Student: The target is glutaredoxin 2 from Nitrosomonas, and the site spans a helix, several strands and nearby loops. The target sequence is: MNNRAELRKLIVYGREGCHLCEDMIASLGDLQKEFRFEFVVINIDKDENLTRLYNERVPVLFAVKEKKELCHYFLDLEAFNAYLA

The binder is a nanobody that starts as: ELQLVESGGGLVQAGGSLTVSCAASGSTLNIHFMGWSRQAPGKERELVAEIHSGGLILYADTVKGRFTISRDNAKNTLYLQMNSLKPEDTAMYYCAATKLYPGDEDTRTYWGQGTQVTVSG

Tutor: Every structure and outcome here is computed, not measured. Each variant is compared with the parent sequence, meaning the best binder so far.

Student: What likely happens to binding with the swaps I31P, S53G and L100N?

Tutor: It likely goes down. In the parent sequence, I31 grazes the target's N49, S53 rests on its L50, and L100 lies against its L53 and F62. The variant has no reliable pose, and no single swap can be blamed.

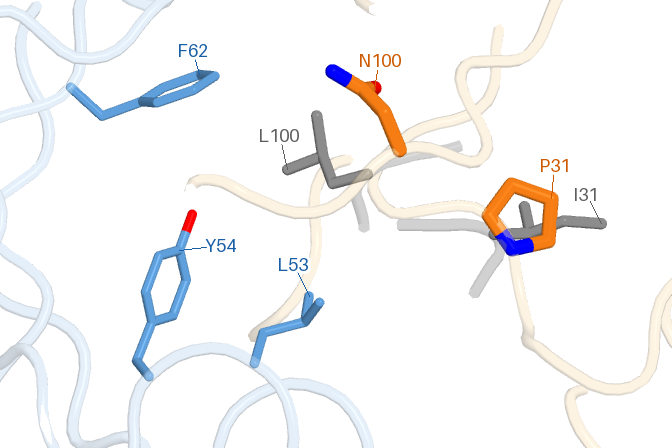
L100N and I31P near target L53, Y54 and F62, with old side chains gray, new ones orange and target residues blue. The close-ups each come from a single predicted structure, whose polar contacts are dashed; the text counts only contacts that most of the models share.

Student: Does L100W leave predicted binding better or worse?

Tutor: Worse, by prediction. Leucine's contacts with the target's L53 and F62 give way to an uncertain pose. Tryptophan is also hydrophobic, so its bulk may be the trouble at this CDR3 position.

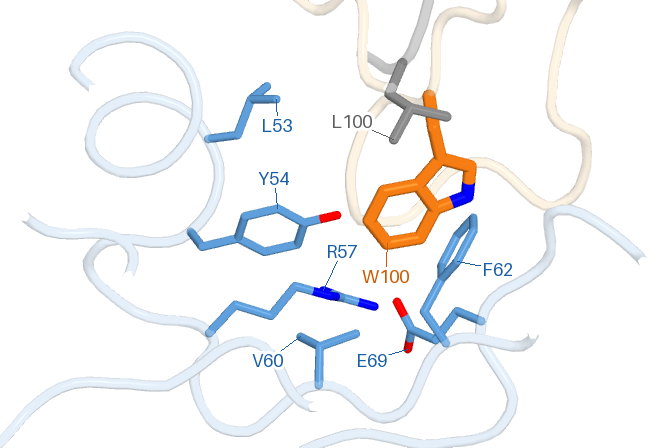
L100W near target L53, Y54, R57 and F62.

Student: Is the H32K variant predicted to bind worse?

Tutor: Yes, likely worse. H32 in CDR1 sits against the target's N49, L50 and L53, while the lysine variant cannot be placed with confidence. A positive charge may be costly beside two leucines.

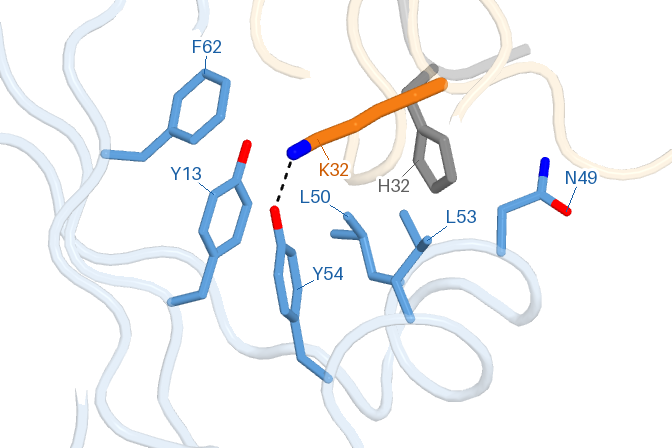
H32K near target N49, L50 and L53.

Student: What's the likely effect of S53A?

Tutor: Likely no real change. Serine and alanine both rest on the target's L50, suggesting that this CDR2 hydroxyl adds little here. The parent sequence keeps serine.

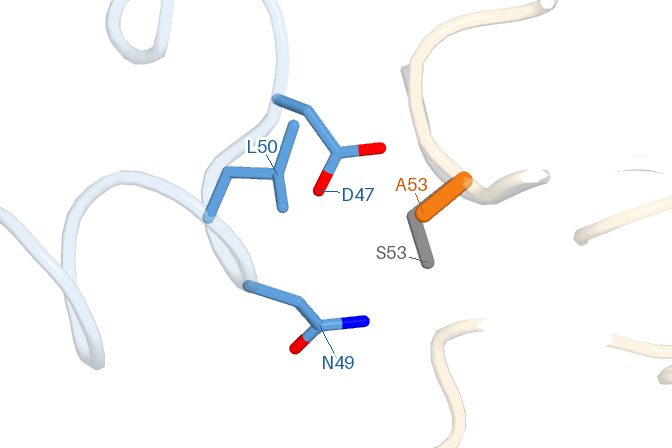
S53A near target D47, N49 and L50.

Student: What happens with H32W, P102F and T107Y together?

Tutor: Binding likely drops sharply. Beforehand, H32 meets the target's N49, L50 and L53, P102 also meets that L53, and T107 skims the target's K67. Three larger aromatic side chains may crowd the interface, though there is no dependable pose to show it.

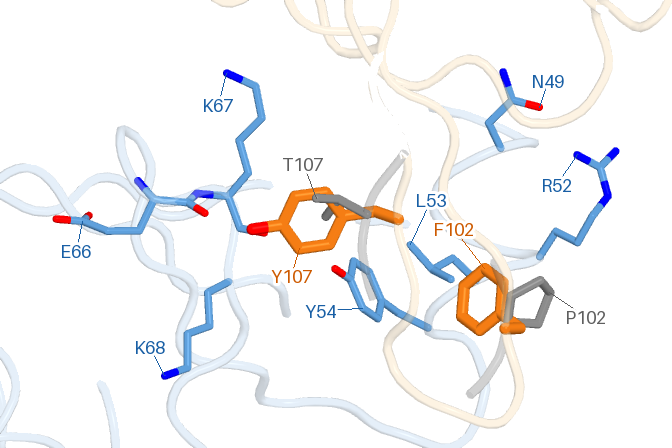
P102F and T107Y, laid onto the parent sequence's pose, near target R52, L53 and K67.

Student: Tell me whether H32L leaves predicted binding better or worse.

Tutor: Better, as modelled, and it joins the parent sequence. Histidine lies along the target's N49, L50 and L53, whereas leucine reaches its F62, a plausible partner for a nonpolar side chain. The binder's I31 backbone gains a hydrogen bond to target N49, and its S53 gains one to target D47. Binder F33 picks up target V64, while L100 leaves target F62.

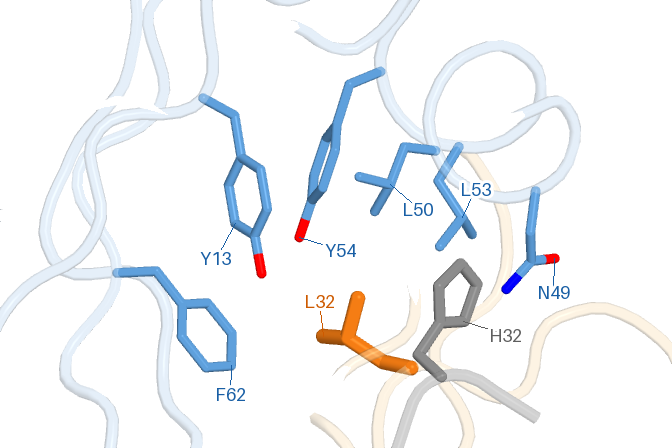
H32L near target N49, L50, L53 and F62.

Student: Is a variant with N30Y, H52I and T107Y expected to bind worse?

Tutor: Yes, that is the prediction. Y30 keeps a backbone hydrogen bond to the target's N49 and adds contact with its R52. But H52 in CDR2 touches target I11, Y13 and L50 and hydrogen-bonds to Y13, and isoleucine retains only I11. Y107 also loses threonine's hydrogen bond to the target's K67 backbone. These losses may outweigh the added packing.

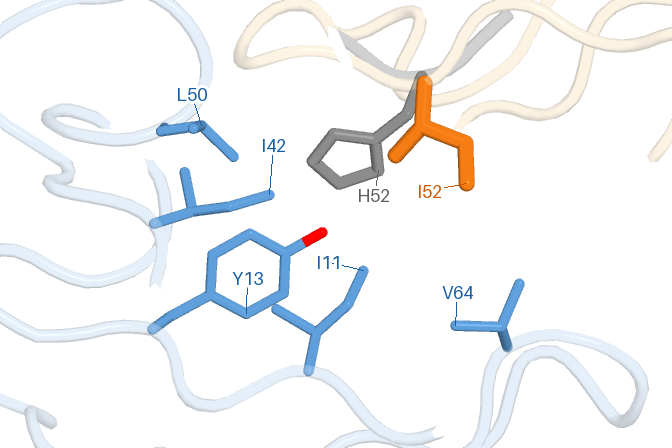
H52I near target I11, Y13 and L50.

Student: What should I expect from G54N, L58P and L100I?

Tutor: Likely a large loss in binding. N54 presses on the target's I42 and L50, which glycine only brushes. P58 loses leucine's contact with target K9, and position 100 trades target L53 and Y54 for F62. The pose shifts, and several CDR1 contacts disappear. Proline may distort the end of CDR2, but its effect isn't isolated.

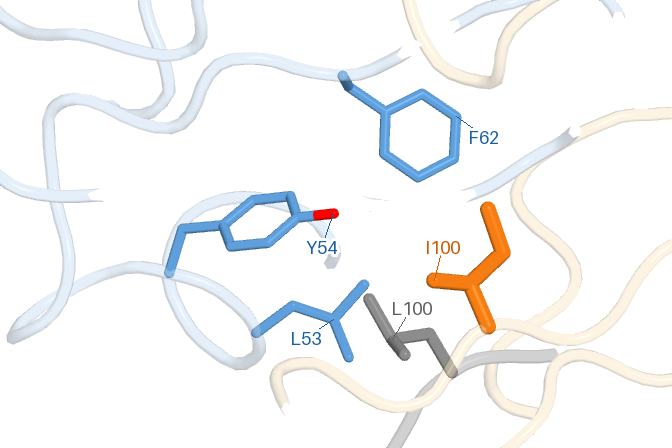
L100I near target L53, Y54 and F62.

Student: What happens to predicted binding in the L100G variant?

Tutor: It likely goes up a great deal, and the swap is carried forward. L100 covers the target's L53 and Y54, whereas glycine hardly reaches L53. The binder's L32 now takes over both residues, so removing the side chain may let CDR1 settle in. Binder L56 also gains target I42, although L58 leaves target K9 and E105 loses a salt bridge to target R57.

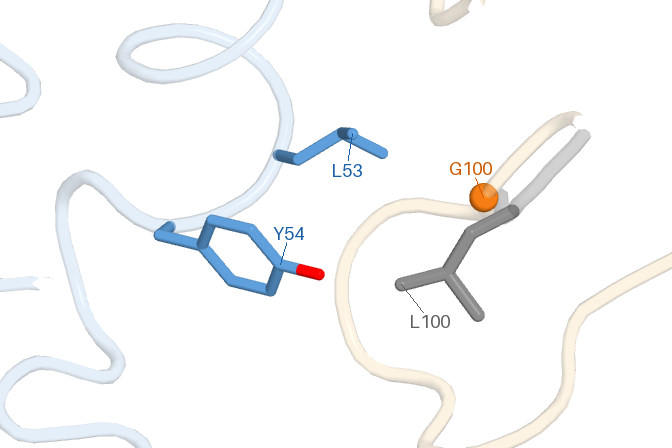
L100G near target L53 and Y54.

Student: Is modelled binding better or worse with N30W, H52I and P102V?

Tutor: Predicted to be far worse. W30 lies against the target's R52 and L53 but loses the hydrogen bonds to its N49 and R52. I52 again gives up target Y13 and L50, while V102 meets target L53 just as proline does. The lost hydrogen bonds are a plausible cause, though the swaps can't be separated.

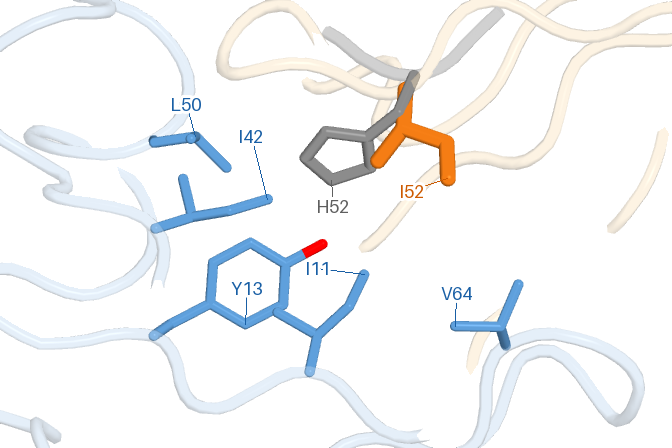
H52I near target I11, Y13, L50 and V64.

Student: Is D104T expected to weaken binding?

Tutor: Yes, it likely does. Both aspartate and threonine at this CDR3 position only skirt the target's R57 and E69. Elsewhere the binder's L56 loses target I42, but the contacts offer no clear explanation.

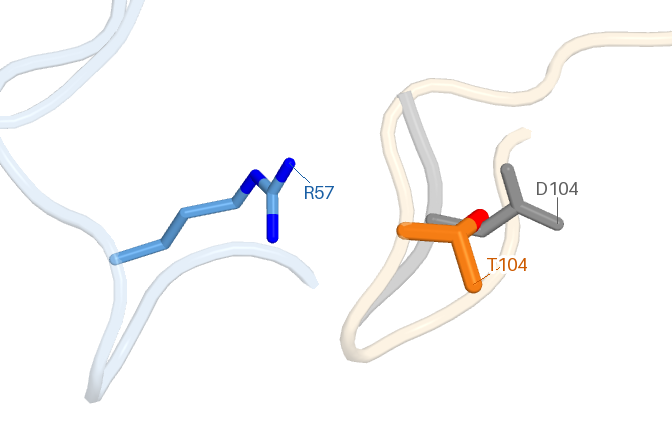
D104T near target R57.

Student: What's the likely effect of H52F?

Tutor: Likely a loss in binding. Phenylalanine keeps the target's I11 and gains its V64, but gives up its L50 and Y13, including the hydrogen bond. The binder's F33 loses target V64, and its S53 loses the bond to target D47. With these neighbours, the new packing apparently doesn't repay the losses.

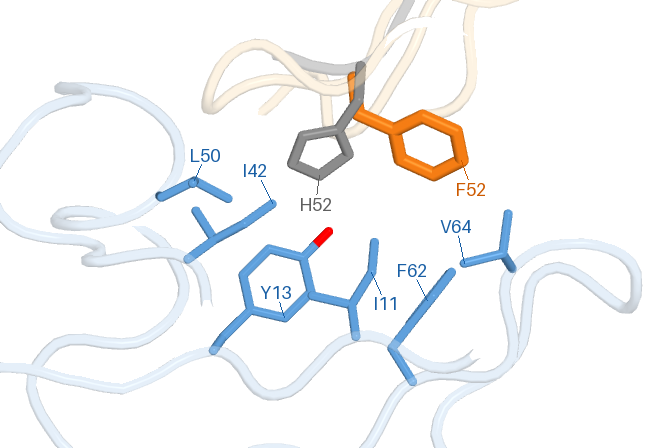
H52F near target I11, Y13, L50 and V64.

Student: Where does predicted binding go with N30R, S53G and L56Y?

Tutor: Likely far down. R30 still hydrogen-bonds to the target's N49 and R52, but G53 loses serine's bond to target D47. Position 56 exchanges target I42 for I11, V40 and V64. The pose shifts and the binder's H52 parts from target Y13, so the new contacts may come at the price of a poorer overall fit.

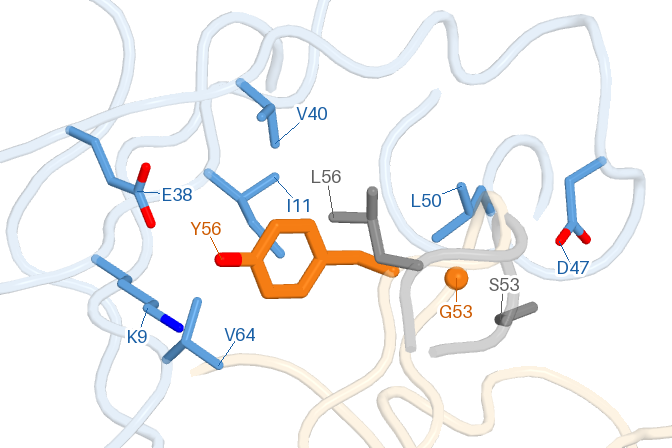
L56Y and S53G near target I11, V40, D47 and V64.

Student: Is the G100P variant predicted to bind better or worse than the parent sequence?

Tutor: Much worse, by prediction. Proline makes fuller contact with the target's L53 than glycine does, but the binder's P102 loses its hold on that residue. Given the results for leucine and tryptophan as well, position 100 seems to favor glycine's small size or its backbone freedom.

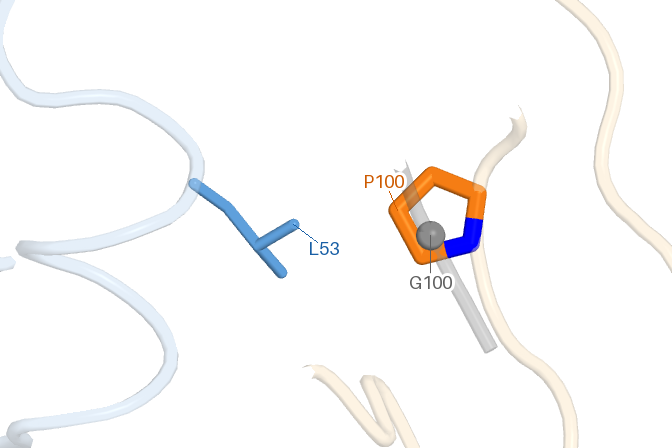
G100P near target L53.

Student: Is a variant with F33A, H52F and E105S predicted to bind worse?

Tutor: No, likely better, and all three swaps enter the parent sequence. A33 gives up phenylalanine's packing against the target's F62, V64 and K67. F52 leaves target Y13 and L50 and spans I11, V64 and K67. S105 still touches target E69, without glutamate's like charge.

Since H52F alone is predicted to hurt, its company matters. Alanine may make room for the new ring, serine may relieve repulsion, or both.

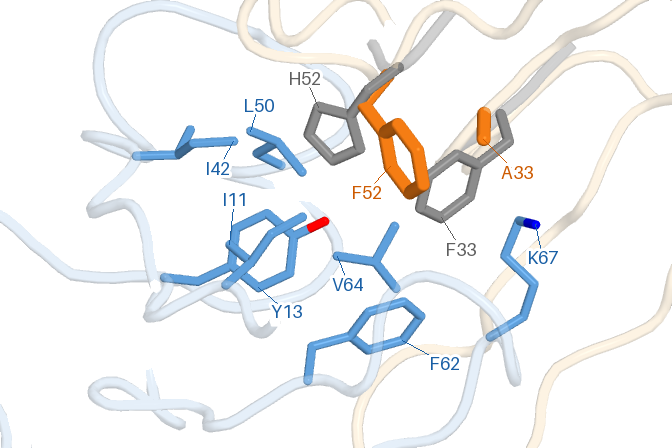
H52F and F33A near target I11, F62, V64 and K67.

Student: What effect should T107D have?

Tutor: Likely a large loss in binding. T107 in CDR3 leans on the target's F62 and hydrogen-bonds to its K67 backbone, while aspartate scarcely reaches either. The binder's F52 also loses target I11, and its G103 loses a backbone hydrogen bond to target R57. Aspartate lacks threonine's methyl group and hydroxyl donor, which may explain the poor fit.

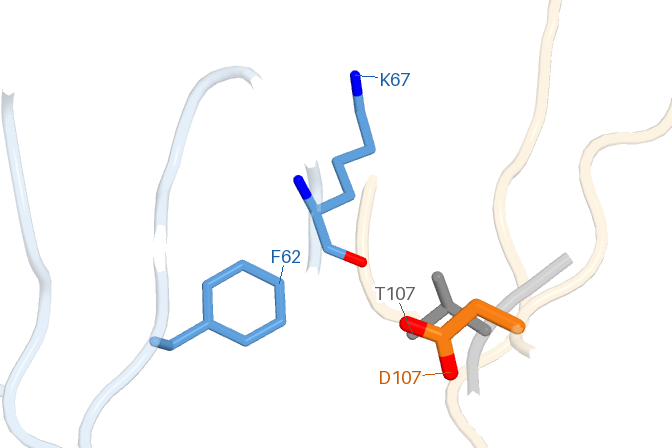
T107D near target F62 and K67.

Student: Which design comes out best overall?

Tutor: The one carrying H32L, F33A, H52F, L100G and E105S. It is predicted to bind far better than the start, with a confidently modelled interface. Its sequence is: ELQLVESGGGLVQAGGSLTVSCAASGSTLNILAMGWSRQAPGKERELVAEIFSGGLILYADTVKGRFTISRDNAKNTLYLQMNSLKPEDTAMYYCAATKGYPGDSDTRTYWGQGTQVTVSG

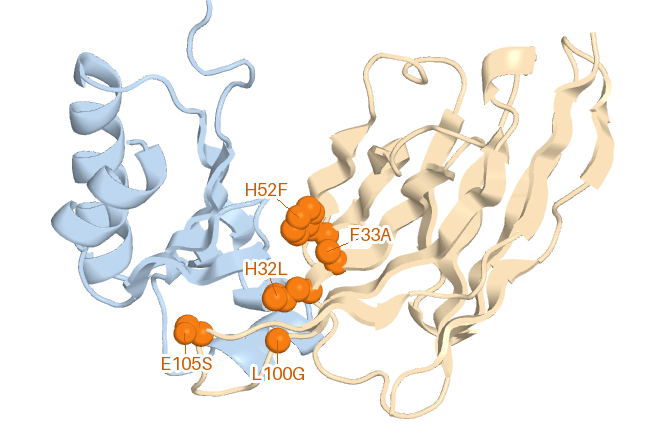
The final complex, with the target pale blue, the binder pale orange and side chains that differ from the start as orange spheres.

Student: So what does this target want from a binder?

Tutor: The predictions favor well-fitted hydrophobic side chains on two patches: binder L32 on the target's L53, Y54 and F62, and binder F52 on its I11, V64 and K67. That phenylalanine is favored only alongside A33 and S105; without them, histidine does better. Glycine is preferred at position 100, probably because it leaves room for L32.

Around these patches, the favored design keeps polar links. The binder's N30 and I31 hydrogen-bond to target N49, its E50 forms a salt bridge with target K67, and its T107 bonds to that lysine's backbone. The backbones of its G54 and G103 bond to target D47 and R57, respectively.

The predictions argue against lysine at binder position 32, added bulk or proline at 100, threonine at 104 and aspartate at 107. They also suggest judging each swap with its neighbours, since a side chain that makes contacts may be occupying space another could use better.